The starting design was a 77-residue helical minibinder set against a DOPA 4,5-dioxygenase family protein from Pseudomonadota.

Target sequence: MPRRPENIYPRYHAHVYFGPATVEQARALRELAMVELASAASIGRFHEKLVGPHPHWSFQMAFGAESFEQVIGWLETKRAGLDVLVHGETGDDYADHTAHAMWLGNDAPLDLSGFTPKNA

Starting binder: QRQFTAAERAADRRLQRRLDREVDEYIALVKAGLLSQAQIDRILAFYRGLRQQYRDNPDMRDFIQDLIQDFRDEAEQ

The two are predicted to dock like this:
């Protein structure tokens, strides 16, 4: 079972995953997040291409621990089956995408080739 | 997280919107084949410098990094 989100880090990114068949669903979700989470999260650009370690198209939400319950609760209600990577932002990118990775829905293998492990 | 005032958050959102429009224009120029590699490198250096300037503002730092990833990806196609 993929690890579920826990509020034990100082800050987070959530990456909402989608693809060609779900692009309009994801676009609508991002528009809704920009309205309903305006004070809780910073909403990133809409990527209809692979960026960074992500194996799917995506958009990012960035938030602090103080907003964690609000953002994760919102995603649980609104994601409607889209898979979401939620990871800690601890200063160690490799660990953030391995040991600190958590999931809503199905996990997916990440492309870690751009990260340098510190002690892994 | 460090606290930011309402005025600081509003200024950050204004800057984010300006950076969004600017990078959209640069991406359009890349797609049209109208930027040299030297121009692409200068644009990346500018955004990387800006990210460093905002290293203690996580929302701005993360926004700028996301923008850099988008532009780099387009320029490398």
């Amino acid at each position: 079972m993929p690890r579920r989100p826990e509020n034990i880090y100082p800050r987070y990114h959530a990456h909402v995953y989608f693809g060609p068949a779900t692009v309009e669903q994801a676009r609508a979700l991002r528009e809704l997040a920009m309205v309903e989470l305006a004070s809780a999260a910073s909403i990133g650009r809409f990527h209809e291409k692979l960026v960074g370690p992500h194996p799917h198209w995506s958009f990012q939400m960035a938030f602090g621990a103080e907003s964690f319950e609000q953002v994760i609760g919102w995603l649980e209600t609104k994601r409607a089956g889209l898979d979401v990577l939620v990871h800690g932002e601890t200063g160690d990118d490799y660990a953030d995408h391995t040991a600190h990775a958590m999931w809503l829905g199905n996990d997916a293998p990440l492309d870690l080739s751009g990260f340098t492990p510190k002690n892994a | 997280q460090r606290q930011f005032t309402a005025a600081e958050r509003a200024a950050d959102r204004r800057l984010q919107r300006r950076l969004d429009r600017e990078v959209d224009e640069y991406i359009a120029l890349v797609k049209a084949g109208l930027l040299s590699q030297a121009q692409i490198d200068r644009i990346l250096a500018f955004y990387r410098g800006l990210r460093q300037q905002y290293r203690d503002n996580p929302d701005m730092r993360d926004f700028i990094q996301d923008l850099i990833q988008d532009f780099r990806d387009e320029a490398e196609q």

Helix 3 supplied most of the interface. At one end, binder P58, D59 and D62 gathered around target R11, a strand residue, with D62 also reaching target H13. Further along, binder D66, D70 and E74 met a target loop bearing R45, H47 and K49. From helix 1, binder D20 and D24 formed salt bridges with target R45. All structures here were computed, and every change in binding reflects how a structure prediction model rated the mutant's interface, with nothing measured.

## Mutant 1: D20→E

This edit lengthened the helix 1 aspartate that paired with target R45. The mutant was predicted to bind more weakly than the starting design. E20 kept the salt bridge and also lay against the arginine, so the contacts did not explain the decline.

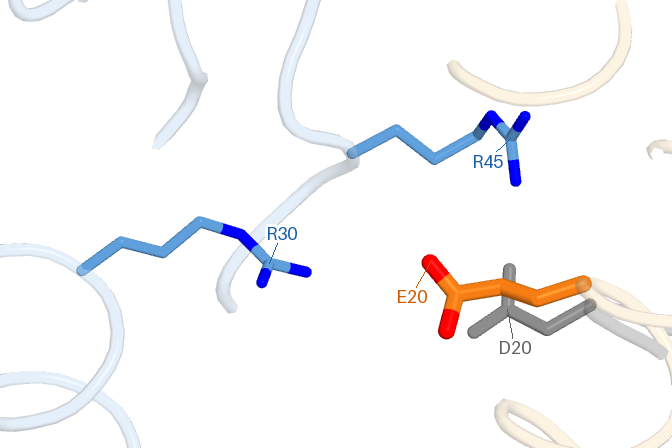
Binder D20→E near target R30 and R45, with the old side chain gray, the new one orange and target residues blue. Throughout, dashed lines are the polar contacts of just the one model drawn; the discussion ignores those that don't recur across predictions.

## Mutant 2: F63→Y

Binder F63, on helix 3, had no stable contact with the target. Adding a hydroxyl gave tighter predicted binding, and this mutant became the current lead. Y63 rested on target loop residues I43 and G44, although binder D70 stopped packing against target R45. Covering the loop beside a glycine, where the backbone is exposed, may have helped in this background.

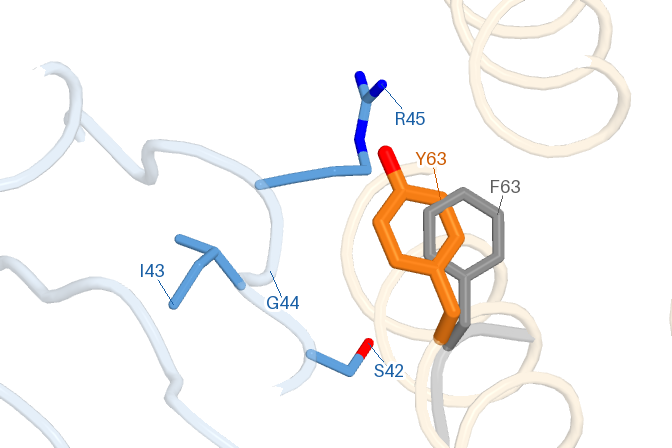
Binder F63→Y beside target S42, I43, G44 and R45.

## Mutant 3: D20→L and I27→T

Both edits fell on helix 1, where D20 paired with target R45 and I27 only grazed it. Predicted binding was much weaker than for the current lead. The model could not place the binder with confidence. Removing a carboxylate from beside the arginine was a plausible cause, but the threonine may have contributed.

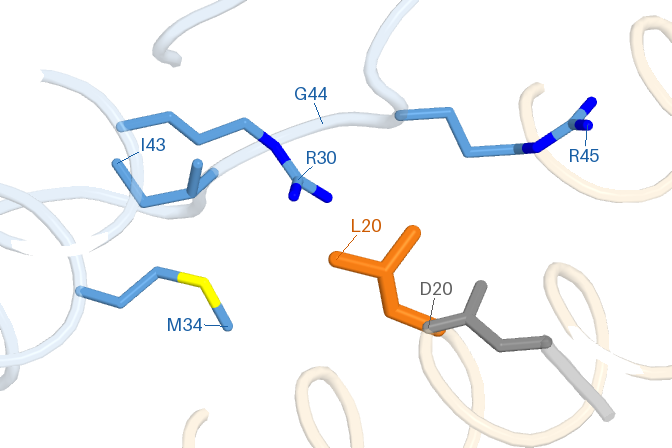
Binder D20→L among target R30, M34, I43 and R45.

## Mutant 4: V23→A and E74→H

V23 on helix 1 brushed target R45, while E74 near the end of helix 3 made a salt bridge with target K49. The mutant was predicted to bind more tightly and took over as the current lead.

H74 lay against the lysine, A23 still made only glancing contact, and binder D70 lost its backbone hydrogen bond to target K49. On helix 1, binder R13 gained a hydrogen bond to the backbone of target A41 and packed on target S42, which also hydrogen-bonded to binder Q16. The smaller alanine may have let helix 1 settle closer, though neither edit was tested alone.

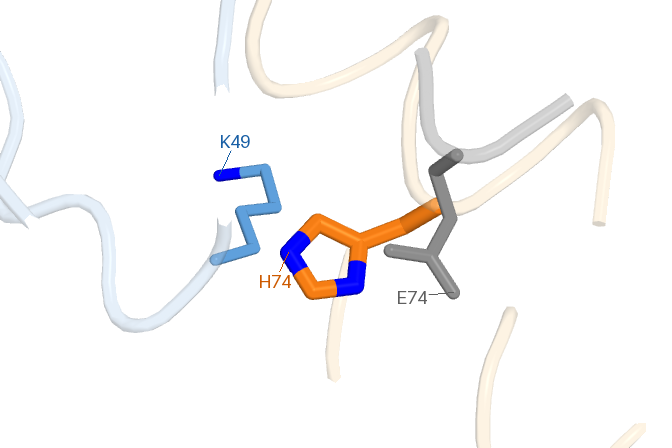
Binder E74→H next to target K49.

## Mutant 5: P58→D and D62→L

On helix 3, P58 leaned on target R11, and D62 hydrogen-bonded to target H13 despite lying near the like-charged target E89. Together the edits greatly weakened predicted binding. Neither new residue held a lasting contact, binder D59 let go of target S42, and binder R13 shifted along the target loop. Losing both proline packing and a polar link to the histidine probably loosened this end of the helix.

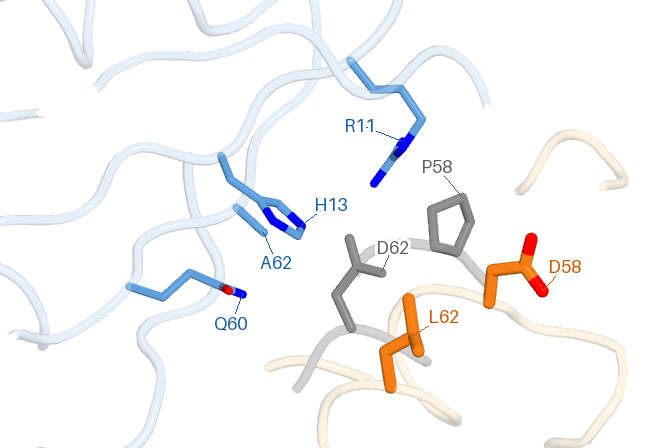
Binder P58→D and D62→L near target R11, H13, Q60 and A62.

## Mutant 6: D62→Y

Here the aspartate bonded to target H13 was changed alone. The model predicted weaker binding than for the current lead. Y62 packed on the histidine and hydrogen-bonded to target E89, removing the like-charge pairing, but the hydrogen bond to target H13 disappeared, as did binder D59's backbone bond to target S42. Those links appeared to be worth more than relief from the repulsion.

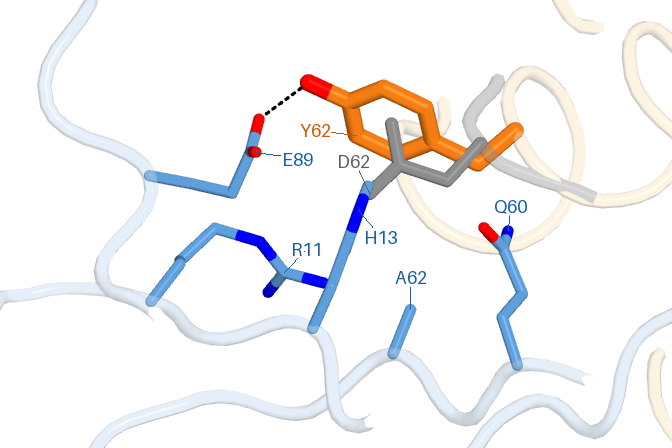
Binder D62→Y with target R11, H13 and E89.

## Mutant 7: R9→K and A23→L

These helix 1 residues were both marginal, with R9 skimming target S39 and A23 skimming target R45. The pair of edits was predicted to weaken binding. K9 remained peripheral, near target S39 and E66. L23 packed on target R45, while binder Y63 came off target G44. The added bulk may have disturbed the seating of the helices, but the lysine's share was unknown.

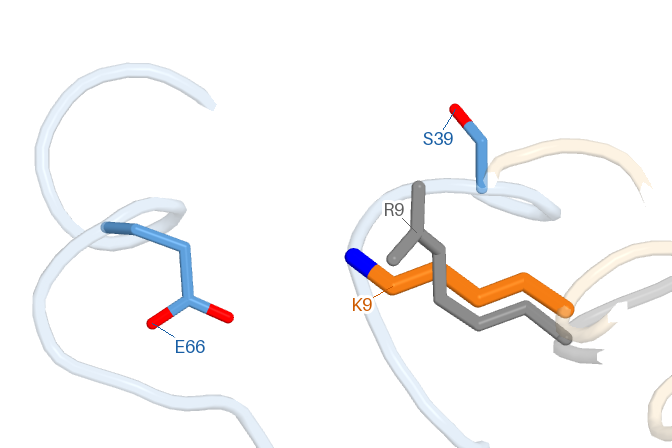
Binder R9→K near target S39 and E66.

## Mutant 8: D66→M and D70→E

Binder D66 hydrogen-bonded to target H47 and the backbone of target R45. One turn along helix 3, D70 packed against both and formed salt bridges with target R45 and K49. Changing the two aspartates produced a large drop in predicted binding. No reliable pose emerged. Methionine cannot reproduce a carboxylate's hydrogen bonding, and glutamate carries its charge further out, so either could have upset this network.

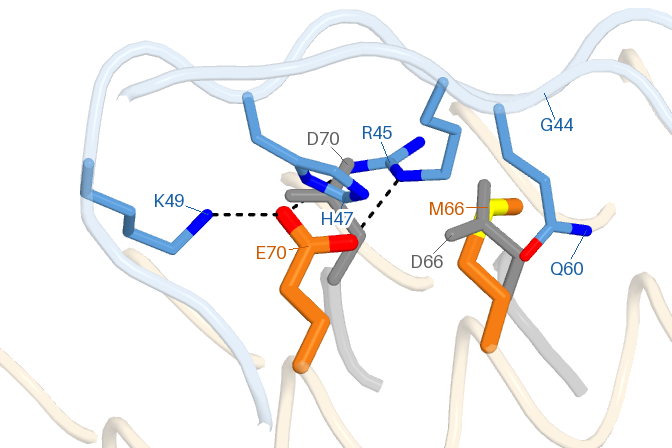
Binder D66→M and D70→E facing target R45, H47, K49 and Q60.

## Mutant 9: Y63→F and D66→M

This mutant removed the hydroxyl from Y63, which rested on target G44, and replaced D66, the partner of target R45 and H47. It was predicted to bind far more weakly than the current lead.

Both new side chains packed on target G44 and R45, and M66 also reached target Q60. However, the hydrogen bonds from position 66 were gone, along with binder P58's contact with target R11 and the hydrogen bonds from binder D59 and D62 to target S42 and H13. Methionine was the likelier cause, since the starting design had held its pose with F63.

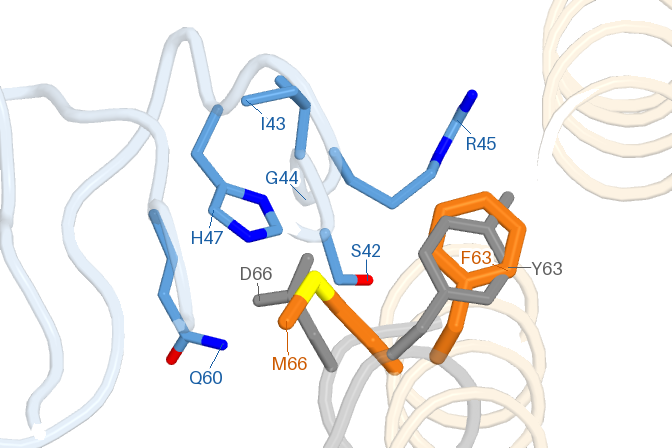
Binder Y63→F and D66→M with target G44, R45, H47 and Q60.

## Mutant 10: R13→K and D24→E

Binder R13 hydrogen-bonded to the backbone of target A38 and A41 and packed on target S42, while binder D24 paired with target R45. Although both edits preserved charge, predicted binding fell sharply. K13 kept the backbone bonds but packed on target A38 instead. E24 lost the salt bridge, and binder Y63 left target G44. Side-chain reach and shape seemed to matter beyond charge, though the two effects could not be separated.

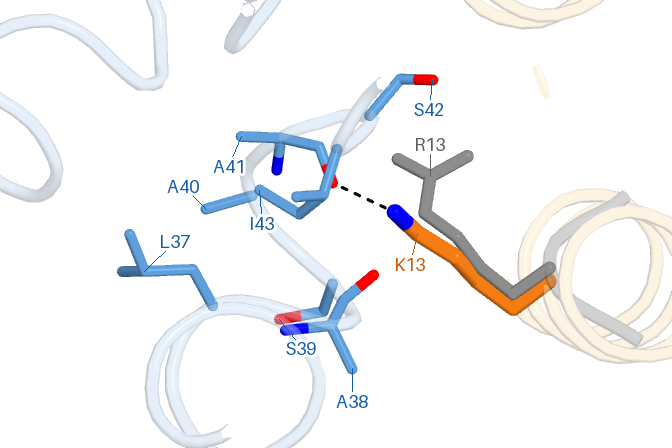
Binder R13→K along target A38, S39, A40, A41 and S42.

## Mutant 11: D20→E and D66→Q

In the current lead, binder D20 formed salt bridges with target R30 and R45 and a backbone hydrogen bond with the latter. Binder D66 held target H47 and the R45 backbone. Weaker binding was predicted for this combination.

E20 retained only target R30. Q66 kept the backbone bond but traded target H47 for Q60. Binder Y63 and D73 gained contacts with target R45 and K49, respectively, while binder P58, D59 and D70 lost some of theirs. The longer side chains probably fitted the loop less well, and D20→E had already been unfavorable alone.

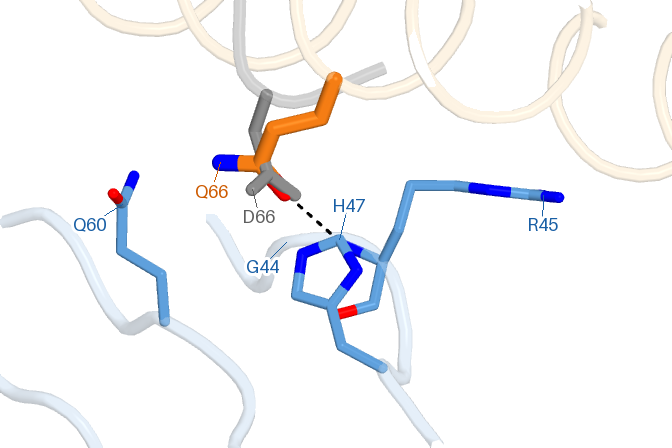
Binder D66→Q near target R45, H47 and Q60.

## Mutant 12: R9→V and Y63→F

Binder R9 sat at the fringe near target S39, and binder Y63 lay on target G44. With valine and phenylalanine in their places, the design was predicted to bind more tightly and became the current lead.

V9 only brushed target A38 and S39, F63 lightly touched target S42 through G44, and binder D73 gained a salt bridge with target K49. Such slight contacts at the edited sites did little to explain the gain. The tyrosine was evidently dispensable in this background, but neither edit could be credited alone.

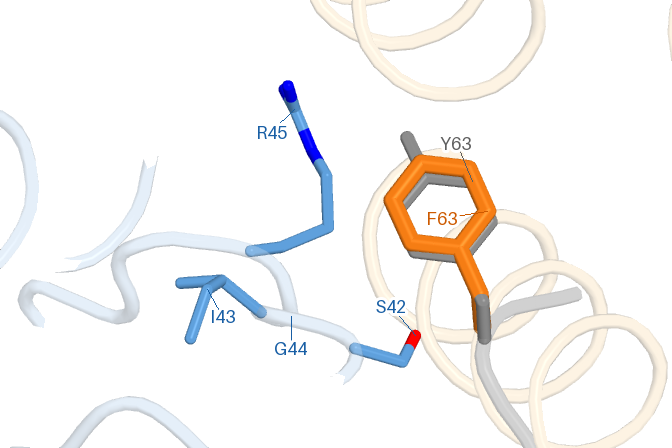
Binder Y63→F beside target S42, I43, G44 and R45.

## Mutant 13: L67→E

Binder L67, on helix 3, packed against target R45. Placing an acid there lowered the predicted affinity. E67 still touched the arginine without forming a salt bridge, and binder A23 now packed on it too. With aspartates already surrounding that arginine, another carboxylate may have added repulsion while giving up nonpolar cover.

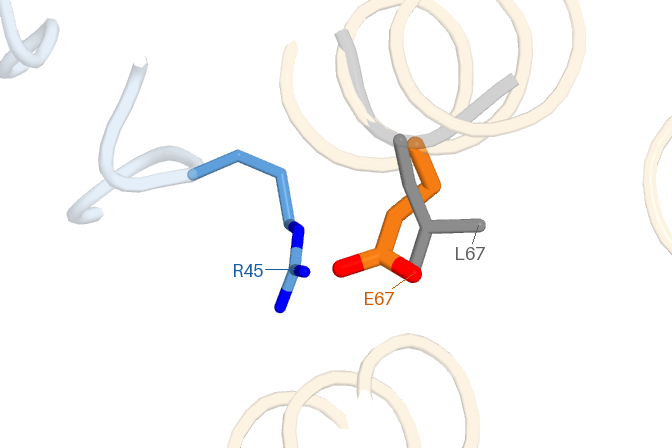
Binder L67→E against target R45.

## Mutant 14: D66→Y

A single edit put an aromatic ring in place of the aspartate bonded to target H47 and the R45 backbone. Predicted binding became much weaker, and the model found no dependable placement for the binder. Taken with the methionine and glutamine mutants, this suggested that the site needed a short hydrogen-bond acceptor.

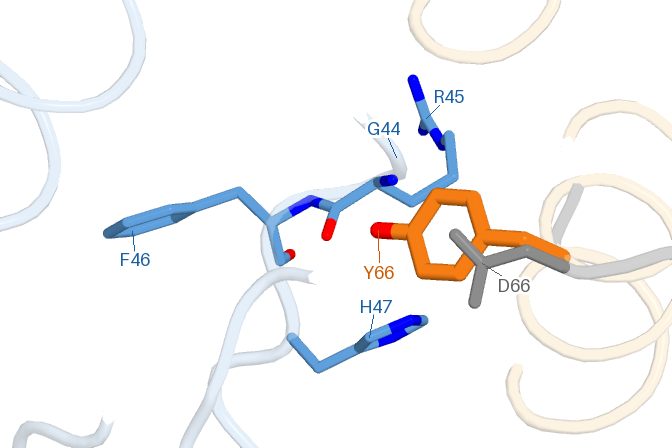
Binder D66→Y, laid onto the earlier design's pose, with target G44, R45, F46 and H47.

## Mutant 15: A23→L and D70→E

Binder A23 lay at the edge of target R45, and binder D70 spanned target R45, H47 and K49. The mutant fell far below the current lead in predicted affinity. L23 packed on the arginine, and E70 kept only its salt bridge to that residue. Binder D59, D62 and D66 lost their hydrogen bonds to target S42, H13 and R45, respectively. Such widespread losses suggested that the extra bulk of one or both edits had displaced helix 3.

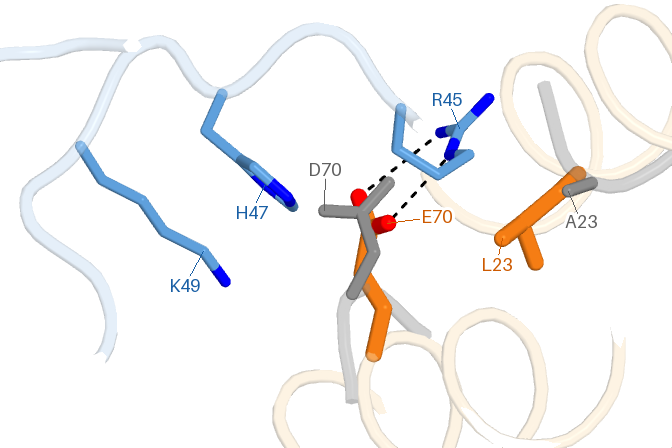
Binder A23→L and D70→E around target R45, H47 and K49.

## Mutant 16: D20→W

Tryptophan replaced the binder aspartate that linked target R30 and R45. The result was a steep loss of predicted binding. W20 packed on target M34, I43 and R45 and kept the backbone hydrogen bond, but the salt bridges vanished. Binder R13 and L67 also lost packing on target A38 and R45. Nonpolar contact apparently could not substitute for a compact acid between arginines.

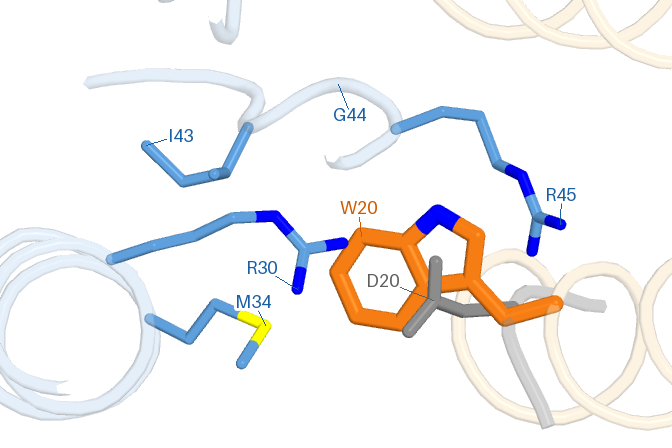
Binder D20→W among target R30, M34, I43 and R45.

## Mutant 17: D59→H

Binder D59 formed a salt bridge with target R11 and both packed on and hydrogen-bonded to target S42. The histidine mutant was predicted to bind more weakly. H59 retained the backbone bond and packed on target strand residues A62 and F63, but the salt bridge was lost and binder R61 now lay close to target R11. Exchanging an attraction for a like-charge encounter probably outweighed the new packing.

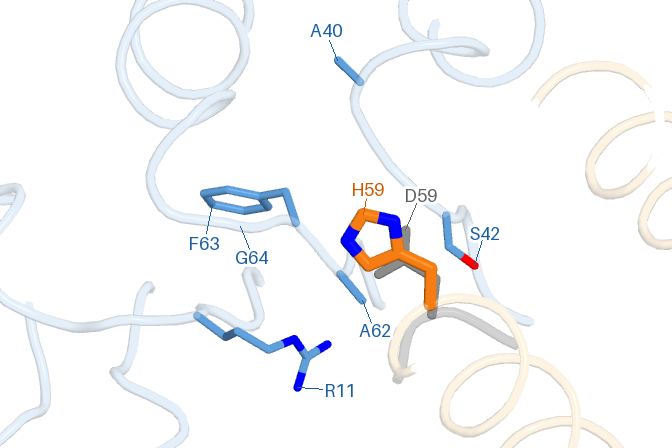
Binder D59→H near target R11, S42, A62 and F63.

## Mutant 18: I27→R and D70→E

Binder I27 made slight contact with target R45, which binder D70 engaged along with target H47 and K49. The model predicted far weaker binding and could not settle on a pose. A new positive charge near the target arginine could have been repulsive, while the longer acid may again have fitted poorly.

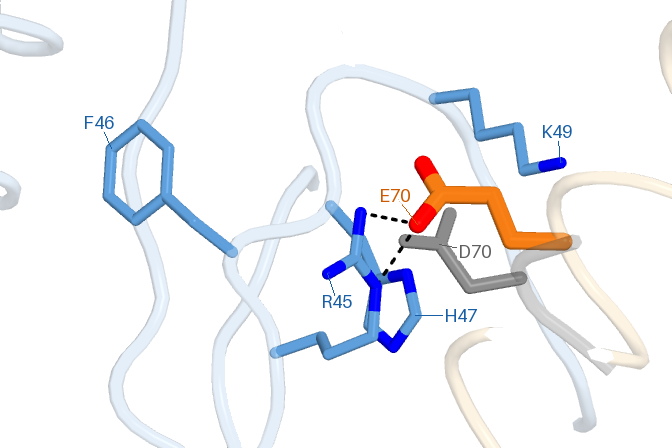
Binder D70→E facing target R45, F46, H47 and K49.

## Mutant 19: D62→W and D70→E

These edits enlarged the helix 3 aspartates that held target H13 and the loop from target R45 to K49. Predicted binding was far weaker than for the current lead.

W62 packed on target H13 and Q60 without a hydrogen bond, and E70 again kept only its salt bridge to target R45. Binder F63 gained packing on target G44, but binder D59, L67 and D73 lost contacts. Both larger residues probably disrupted the polar fit, as related edits had appeared to do.

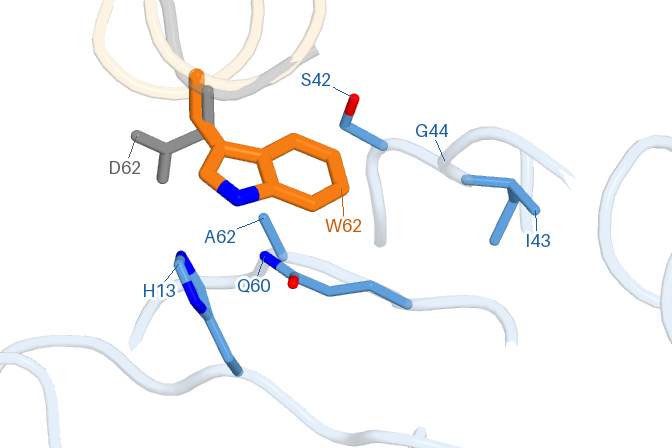
Binder D62→W with target H13, Q60 and A62.

## The final design

Mutant 12 was the best overall, with a confidently modelled interface and much tighter predicted binding than the starting design. It carried R9→V, V23→A and E74→H, with position 63 back to phenylalanine.

Final binder: QRQFTAAEVAADRRLQRRLDREADEYIALVKAGLLSQAQIDRILAFYRGLRQQYRDNPDMRDFIQDLIQDFRDHAEQ

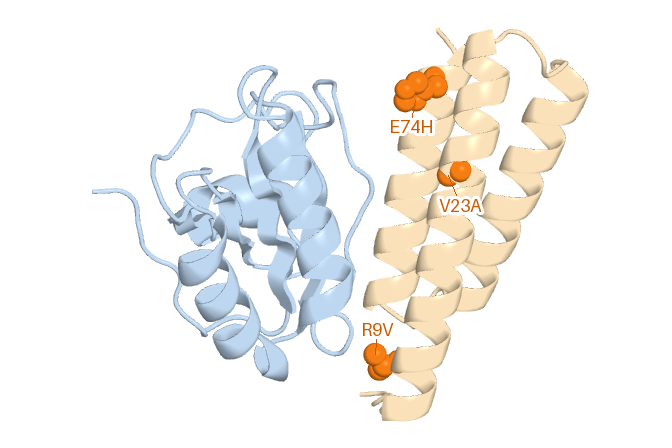
The final complex, with the target pale blue, the binder pale orange and side chains that differ from the start as orange spheres.

## What the target wanted

The predictions favored short acids around target R45 and its neighbors. Binder D20 linked target R30 and R45, D24 paired with target R45, D66 held that arginine's backbone and target H47, and D70 spanned target R45 and K49. Single edits supported aspartate at binder positions 20 and 66, and leucine over an extra acid at 67. The case for D24 and D70 rested on combined edits, although every mutant containing D70→E was predicted to bind far more weakly.

At the start of helix 3, the model preferred binder D59 against target R11 and binder D62 against target H13, even with target E89 nearby. Binder R13 and Q16 added hydrogen bonds to the target loop from A38 to S42.

The predicted gains came from edits around this polar network. The best design had valine at binder position 9, a small residue at 23 and histidine at 74, none tested alone, and either phenylalanine or tyrosine could serve at 63. The predictions argued against lengthening the interface aspartates or trading their salt bridges and hydrogen bonds for bulky packing, even where the larger side chain touched more of the target.